# Substitutions at the interface between an antibody Fv and UPF0235 protein EDC61_10685

The binder, an antibody Fv, covers a surface of UPF0235 protein EDC61_10685 from Pseudomonadota that spans several strands, a glycine- and serine-containing loop and parts of two helices. Lysines and arginines lie there beside small and hydrophobic residues. All structures and binding effects described here come from computation, not from measurement.

Target sequence: MLIPAWLRPANGGCELALHIQPGASKSGIAGLHGEALKVRIQAPPVEGAANAALLAFIAKALGLAPREVKLLRGEKSRQKTLWVALTPEAVLARLELPPT

Starting binder: VH: EVQLVESGGGLVQPGGSLRLSCAASGFTFSRGGMNWVRQAPGKGLEWVGEIGDSVLDYTTHYAESVKGRFTISRDDSKNSLYLQMNSLKTEDTAVYYCARLWYFLIKGDGQLINVAPWGQGTTVTVSS VL: DIVMTQTPLSLSVTPGQPASISCKSSQSLDNDGEDAFLNWVLQKPGQSPQRLIYEASNRDSGVPDRFSGSGSGTDFTLKISRVEAEDVGVYYCMQDDVPYTFGQGTKLEIK

Predicted starting complex, target first:
């Protein structure tokens, strides 16, 4: 399986390389920013608020418990790396299904 | 193929009600928000409202011109979007489109496909 | 609401000549100058609308490369390098930041 550049297997799960657009009217996946997955987050661009909203959004989108999603890098940056307790294949399957 | 098909338009008197439906196929309807957009005869496009997906708890937002009169709902098990229109006015006369105004599909190989489908529209005429 | 203002509202172009449409928003549509919440939508005569450009400059699949978008902040431009007869219709800019607003539309006609 070809793994996109924004996914990398790591430590019993995988890392997601994200670019965050805060201040949007709603949260959602918004394509790519370079090779990172772009995610819009409904939260003000203040320290901590966007991070909490992002972690909650990703956990809900992937059907994961809060402990299964962790912010690894980029706490004060729009370029963030998360870890999730899923294989890359499971992430892709849970974010979207291929056309039939 | 990605497809959206509106239905339920027709002629209705002012103060009346009408319910529009939109049937989706060819994509994962439950992943992403949905929108209603309308176009009065000879006029431009006007956003009517939106409904989020389950990740956003199906939150709705409406244009001021329809707030309190129109209600958007969806049934993900039937791949369907609805617009309940109450207290209709002559200025609500328009072609009504369902659309996914912002959406990205992730294929099994992780490739992103930007898909923003619009339906063909259904006509609502509010006239005495 | 974010107001979107298009100029011109009507444009008549000889086939093969370029066309340019301006869209201005009442608020900035980006925070860092790289990504913009700005789309261009075309409605051809008798058809439903279709998106041409997202994020100010990215063409949707199947959109000819003679269409290009540019701009940032509050000022955006759609250019057609060589207008063809099939390009007639009404062009709308649309912001997708809060939640959605269309410009008034620009009718493109062949002269």
């Amino acid at each position: 399986m070809l793994i996109p550049a924004w996914l990398r297997p790591a430590n019993g799960g995988c890392e997601l390389a994200l670019h965050i657009q805060p201040g949007a009217s709603k949260s959602g996946i918004a394509g790519l920013h370079g090779e990172a997955l772009k995610v819009r987050i409904q939260a003000p661009p203040v320290e901590g608020a966007a991070n909490a909203a992002l972690l909650a959004f990703i956990a809900k989108a992937l059907g994961l418990a809060p402990r299964e999603v962790k912010l690894l890098r980029g706490e004060k940056s729009r370029q963030k790396t998360l870890w999730v307790a899923l294989t890359p294949e499971a992430v892709l399957a849970r974010l979207e299904l291929p056309p039939t | 193929e990605v497809q959206l098909v509106e239905s339920g338009g027709g002629l209705v008197q002012p103060g009346g009600s009408l319910r529009l439906s939109c049937a989706a196929s060819g994509f994962t309807f439950s992943r992403g928000g949905m929108n209603w957009v309308r176009q009065a005869p000879g006029k431009g496009l006007e956003w009517v409202g939106e409904i989020g997906d389950s990740v956003l708890d199906y939150t709705t937002h409406y244009a001021e011109s329809v707030k309190g009169r129109f209600t958007i709902s969806r049934d993900d098990s039937k791949n369907s979007l609805y617009l309940q229109m109450n207290s209709l006015k002559t200025e609500d006369t328009a072609v009504y489109y369902c659309a996914r105004l912002w959406y990205f599909l992730i294929k099994g190989d992780g490739q992103l496909i930007n898909v923003a489908p619009w339906g063909q529209g259904t006509t609502v005429t509010v006239s005495s | 609401d974010i107001v979107m203002t298009q100029t011109p509202l009507s444009l008549s172009v000889t086939p093969g000549q370029p066309a340019s449409i301006s869209c201005k928003s009442s608020q900035s549509l980006d925070n860092d100058g790289e990504d913009a919440f700005l789309n261009w939508v075309l409605q051809k005569p008798g058809q439903s609308p279709q998106r041409l450009i997202y994020e100010a400059s990215n063409r949707d699949s199947g959109v000819p490369d003679r269409f290009s978008g540019s701009g940032s902040g509050t000022d955006f431009t759609l250019k057609i390098s060589r207008v063809e007869a099939e390009d007639v219709g009404v062009y709308y800019c649309m912001q997708d930041d809060v939640p959605y607003t269309f410009g008034q539309g620009t009718k493109l006609e062949i002269k």

Numbering is sequential along each chain. Binder residues are marked heavy or light, and all others belong to the target. Each step is compared with the reference, the best design up to that point.

## Heavy-chain loops over the target's loop and strands

With heavy L56N and heavy G108R, the predicted association with the target improves. In CDR-H2, a leucine lying against target K26 and S27 gives way to an asparagine that hydrogen-bonds to the S27 backbone. In CDR-H3, a glycine that grazes L92 becomes an arginine that hydrogen-bonds to T100. Either polar contact may contribute, and both substitutions enter the reference.

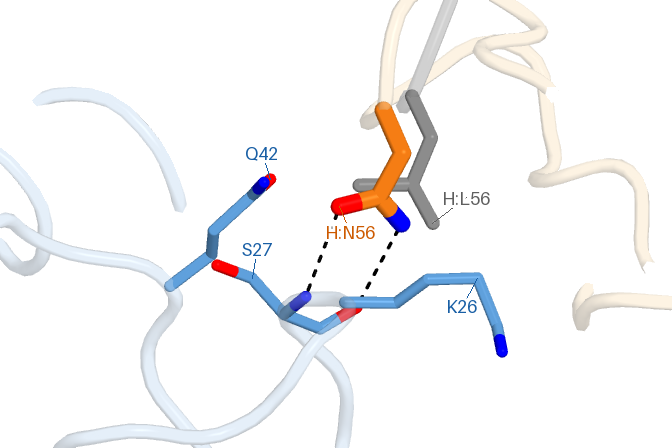
Heavy L56N beside target K26, S27 and Q42, with the old side chain gray, the new one orange and target residues blue. Only one of the repeated predictions is pictured each time, with dashes for its possible hydrogen bonds; the description keeps to bonds found in a majority of the models.

For heavy N56Y with heavy K107N, the predicted outcome is a large loss of affinity. The first removes the asparagine bonded to S27, and the second replaces a CDR-H3 lysine with no stable contact. The complex cannot be modelled reliably, so the cause is uncertain, and neither is kept.

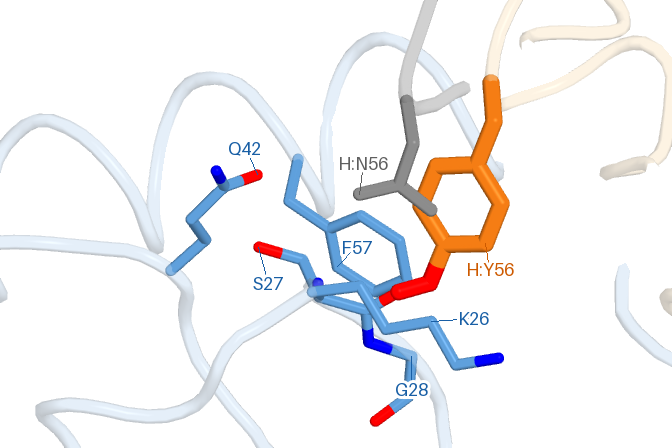
Heavy N56Y among target K26, S27, G28, Q42 and F57.

If heavy S54K and heavy W102G are introduced, binding is expected to weaken sharply. In the reference, the CDR-H2 serine makes a backbone hydrogen bond with K60, and the CDR-H3 tryptophan rests on A30 and R40. This variant also lacks a dependable bound structure, and the reference stands.

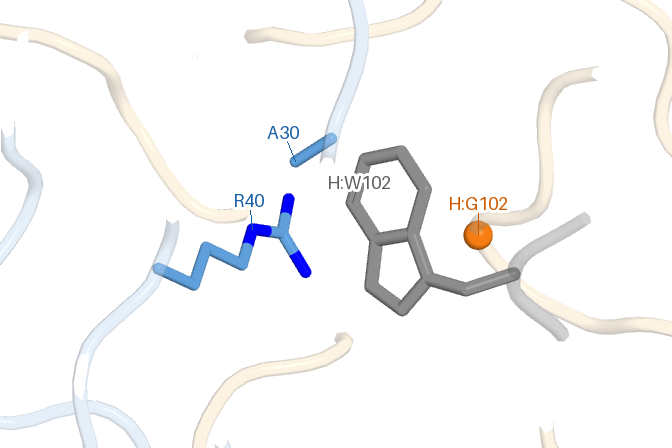
Heavy W102G with target A30 and R40.

Bearing heavy W102G alone, the binder is predicted to bind far less strongly. Its placement is again uncertain. Glycine probably cannot replace the broad ring that covers A30 and R40. This substitution suffices for a large loss, leaving the effect of heavy S54K unknown.

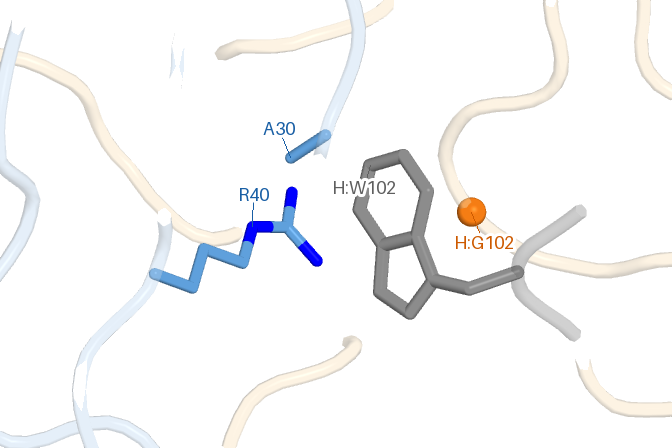
Target A30 and R40 next to heavy W102G.

## CDR-L1 and the middle of CDR-H3

With light F37I, the modelled association improves greatly. The CDR-L1 phenylalanine presses against Q21 and R40, whereas isoleucine only brushes them. Heavy W102 gains contact with K26 and G28, and heavy I106 with L37, although light E55 loses a salt bridge to R40. A smaller, still nonpolar side chain may let CDR-H3 settle more closely. This variant becomes the reference.

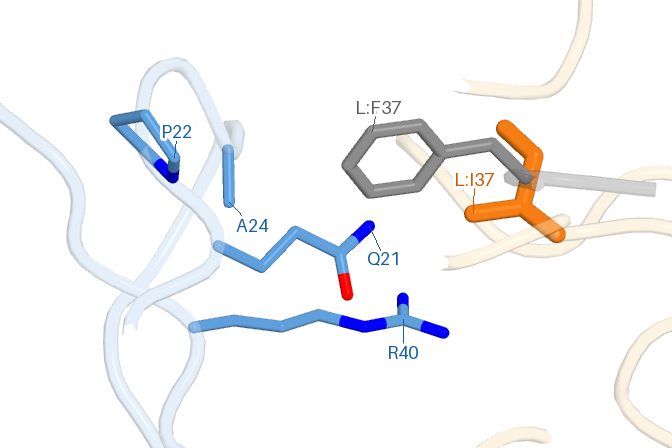
Light F37I near target Q21, P22, A24 and R40.

For heavy R108L with light D35R, the prediction is a large drop in affinity. Heavy R108 now forms a salt bridge and a backbone hydrogen bond with E96, which leucine merely touches. Light D35 pairs with K38 and R78 and hydrogen-bonds to H19, and arginine loses these interactions while bringing positive charge to a basic patch. Either change could be responsible, and both are discarded.

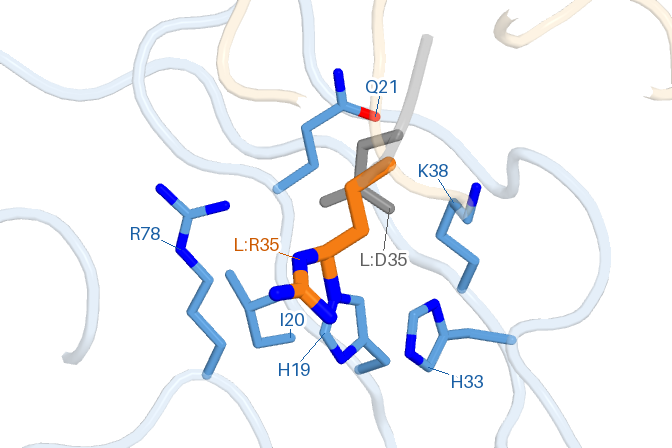
Light D35R among target H19, Q21, H33, K38 and R78.

If heavy R108V and light I37E are introduced, computed binding weakens markedly. Valine keeps none of the arginine's contacts with A93 and E96, while glutamate hydrogen-bonds to Q21, which isoleucine only grazes. The binder shifts, and heavy I106 leaves W6 and I29. The new hydrogen bond apparently does not compensate, although the two effects cannot be separated.

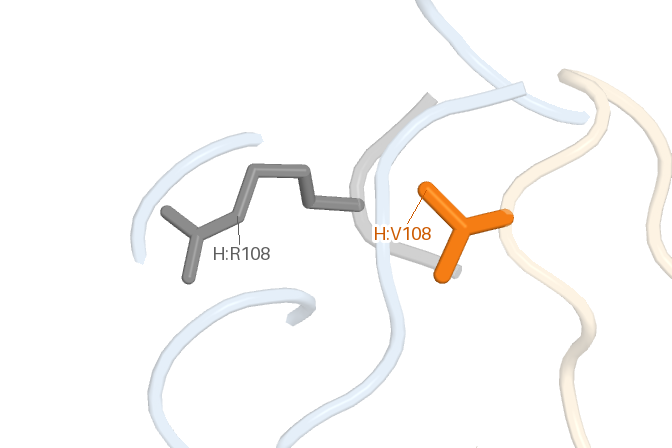
Heavy R108V, with the old binder laid onto the new pose and no target residue near enough to draw.

Bearing heavy R108G and light N31L, the binder is expected to bind less strongly. Glycine gives up the bonds to E96. In CDR-L1, the asparagine touches R78, whereas leucine lies against Q21, A24 and R40, and nearby light D35 loses its hydrogen bond to H19. Every replacement of heavy R108 accompanies a loss, but always alongside another substitution, so the arginine's value remains an inference.

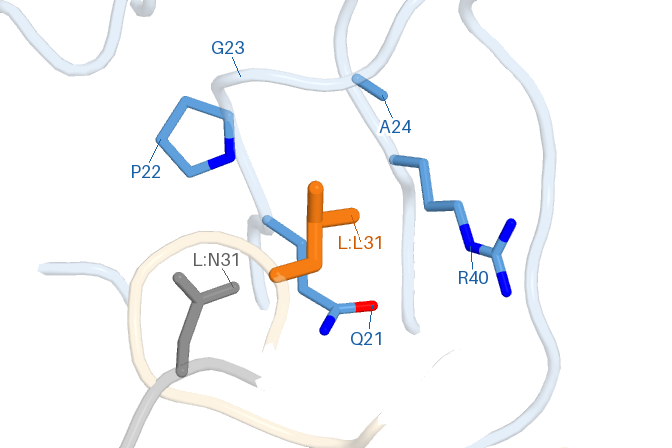
Light N31L near target Q21, A24 and R40, with the old binder laid onto the new pose.

## Polar contacts around the target's basic residues

With light Y100E, the predicted association deteriorates severely. The CDR-L3 tyrosine hydrogen-bonds to K26, but glutamate finds no lasting partner despite its complementary charge. Elsewhere, heavy R108 loses its salt bridge to E96 and heavy R31 its bond to the A61 backbone. One possible cause is an unpaired negative charge near a lysine already served by heavy E50.

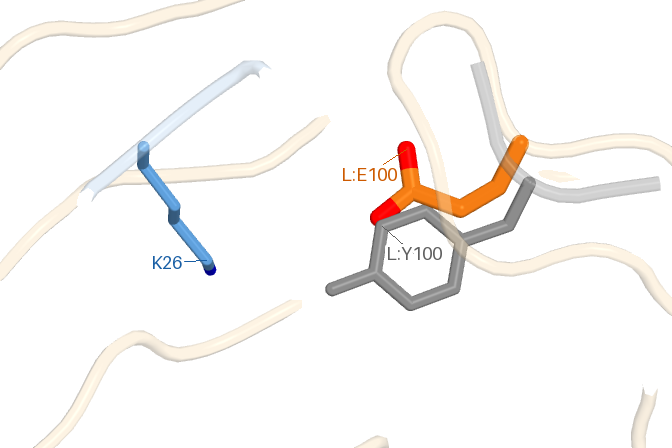
Light Y100E with target K26.

For heavy N56H, the computed outcome is a large loss of affinity. Histidine preserves the hydrogen bond to the S27 backbone, yet heavy W102 loses contact with K26 and G28, and heavy S54 its bond to K60. The bulkier ring may keep neighbouring residues from seating, so asparagine stays.

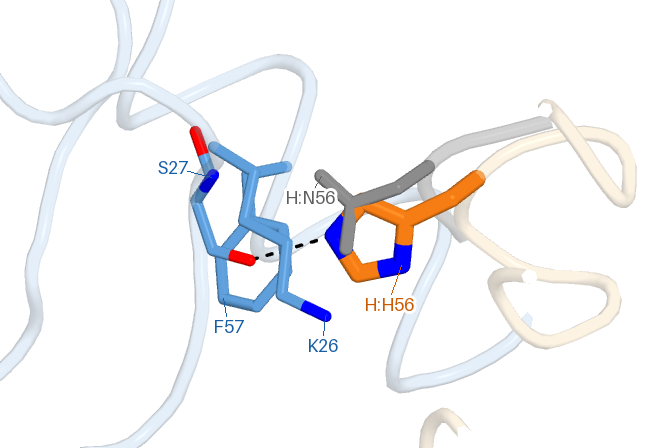
Heavy N56H beside target K26, S27 and F57.

If light D35M is introduced, binding is predicted to become much weaker. Methionine lies against Q21 and K38 but forfeits the salt bridges to K38 and R78 and the hydrogen bond to H19. A new salt bridge from light D32 to R78 does not make up the difference. Together with the arginine variant, this suggests that the site needs negative charge more than bulk.

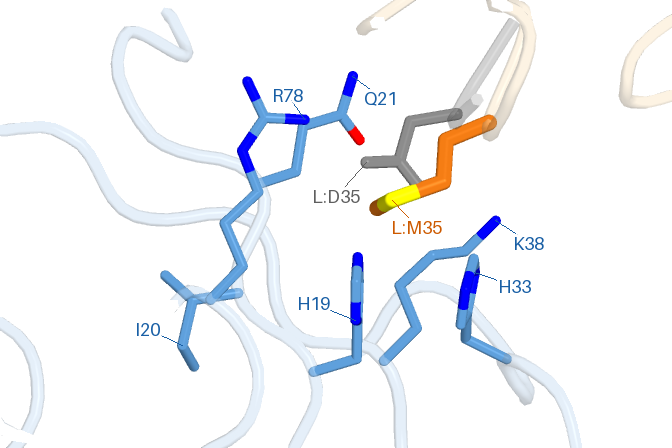
Light D35M among target H19, Q21, H33, K38 and R78.

Bearing light D96E, the binder has lower predicted affinity. This CDR-L3 position keeps its salt bridge to R40 but loses its backbone hydrogen bond to that residue, and adjacent light D97 loses its hydrogen bonds to S25. Since charge is conserved, the extra methylene probably disturbs the fit of the loop. Aspartate is retained.

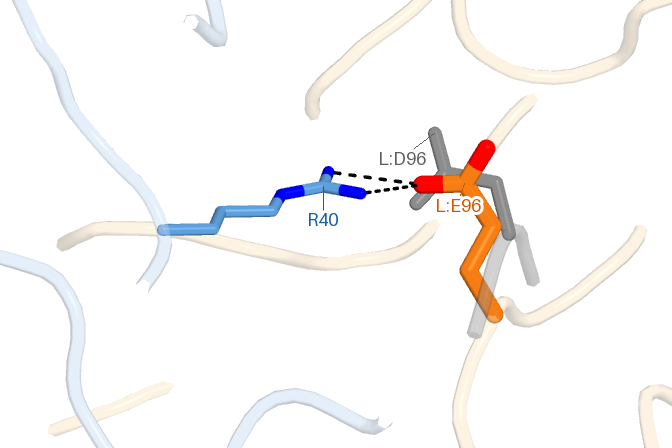
Light D96E with target R40.

With light Y100P, the computed association improves. Like glutamate, proline gives up the tyrosine's bond to K26 and makes no persistent contact, so that bond alone cannot explain either result. Here heavy Y103 gains contact with G28, and heavy F104 forms a main-chain hydrogen bond with the backbone of I29. A compact, uncharged residue may help position CDR-H3 indirectly. The proline joins the reference.

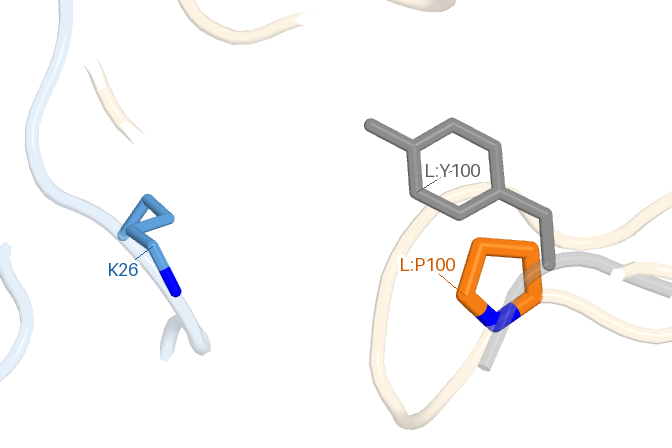
Light Y100P with target K26.

## The target's loop and the adjoining helices

For heavy W102G in this reference, the predicted outcome is a steep fall in affinity. The tryptophan now spans K26, G28, A30 and R40, while glycine holds none of them. The added CDR-H3 contacts apparently cannot stand in for the ring.

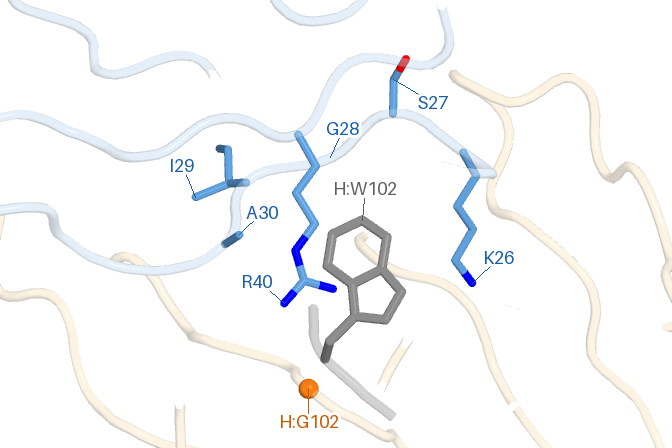
Heavy W102G beside target K26 to A30 and R40.

If light D97S is introduced, binding is expected to weaken greatly. The CDR-L3 aspartate sits against A24 and S25 and hydrogen-bonds to both the side chain and backbone of S25. Serine scarcely reaches S25 and is probably too short to maintain these bonds. Heavy Y103 also loses contact with G28.

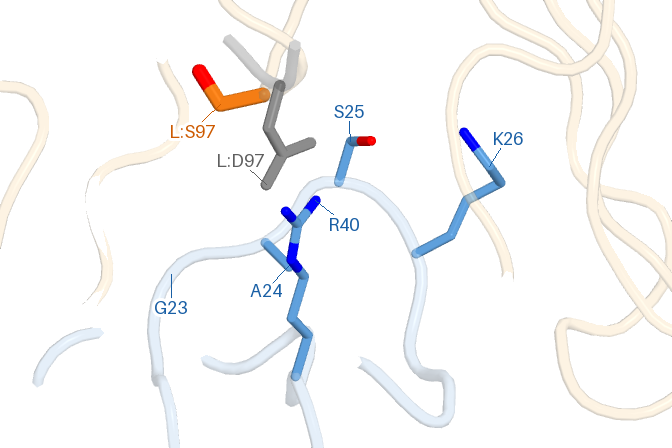
Light D97S near target G23, A24, S25, K26 and R40.

Bearing heavy N56H and heavy D109F, the binder is modelled to bind much less strongly. Histidine again bonds to the S27 backbone, while phenylalanine loses the CDR-H3 aspartate's faint contacts with M1, L2 and L92. The binder moves, and heavy W102 leaves A30. Histidine alone is harmful in the previous reference, so the phenylalanine need not be the cause.

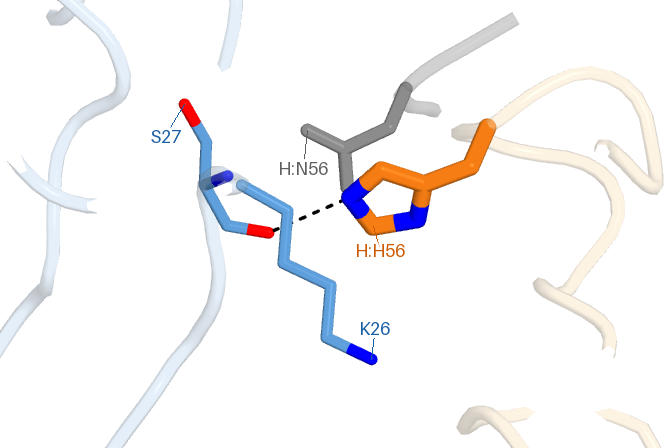
Heavy N56H with target K26 and S27.

With heavy V55W, the predicted association deteriorates sharply. The CDR-H2 valine nestles among F57, K60, A61 and P99, whereas tryptophan touches only F57 and A61. Hydrogen bonds from heavy R31 to A61 and from heavy F104 to I29 also disappear. The site appears too confined for a large ring, and valine stays.

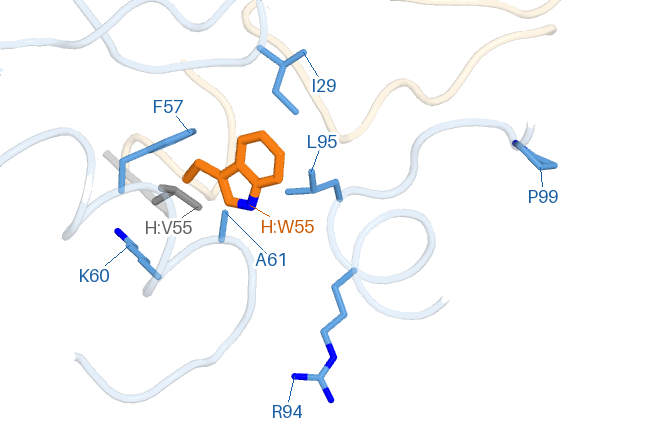
Heavy V55W among target F57, K60, A61, L95 and P99.

## The interface as a whole

The best design carries heavy L56N, heavy G108R, light F37I and light Y100P, and its predicted binding is far better than that of the starting binder.

Final binder: VH: EVQLVESGGGLVQPGGSLRLSCAASGFTFSRGGMNWVRQAPGKGLEWVGEIGDSVNDYTTHYAESVKGRFTISRDDSKNSLYLQMNSLKTEDTAVYYCARLWYFLIKRDGQLINVAPWGQGTTVTVSS VL: DIVMTQTPLSLSVTPGQPASISCKSSQSLDNDGEDAILNWVLQKPGQSPQRLIYEASNRDSGVPDRFSGSGSGTDFTLKISRVEAEDVGVYYCMQDDVPPTFGQGTKLEIK

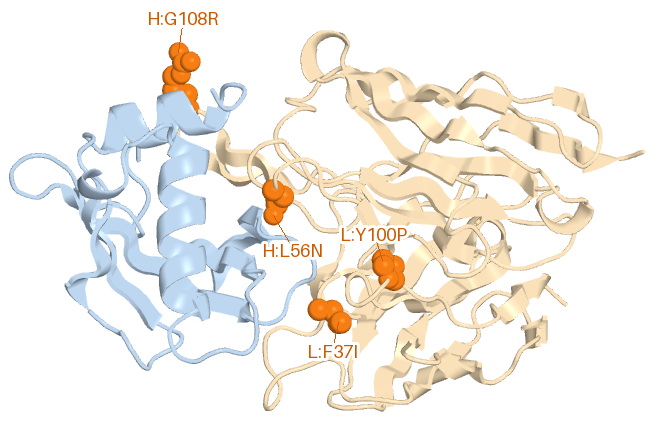
The final complex, with the target pale blue, the binder pale orange and side chains that differ from the start as orange spheres.

The predictions favor a broad aromatic side chain at heavy 102, over target G28 and A30 and against K26 and R40. Heavy F104, heavy I106 and heavy L112 extend this hydrophobic contact, although none is varied. CDR-H2 does best with compact residues: valine at heavy 55 against the helix, and asparagine at heavy 56 on the S27 backbone.

Around this core, the predictions favor aspartates at light 35 for K38 and R78, at light 96 for R40 and at light 97 for S25. Arginine at heavy 108, opposite E96, is favored more tentatively. At light 37 and light 100, modest nonpolar residues outrank aromatic ones despite touching the target less. The changes to avoid are removal of the central tryptophan, rings at heavy 55 or heavy 56, loss or lengthening of the aspartates, and glutamate at light 100 or, less certainly, light 37.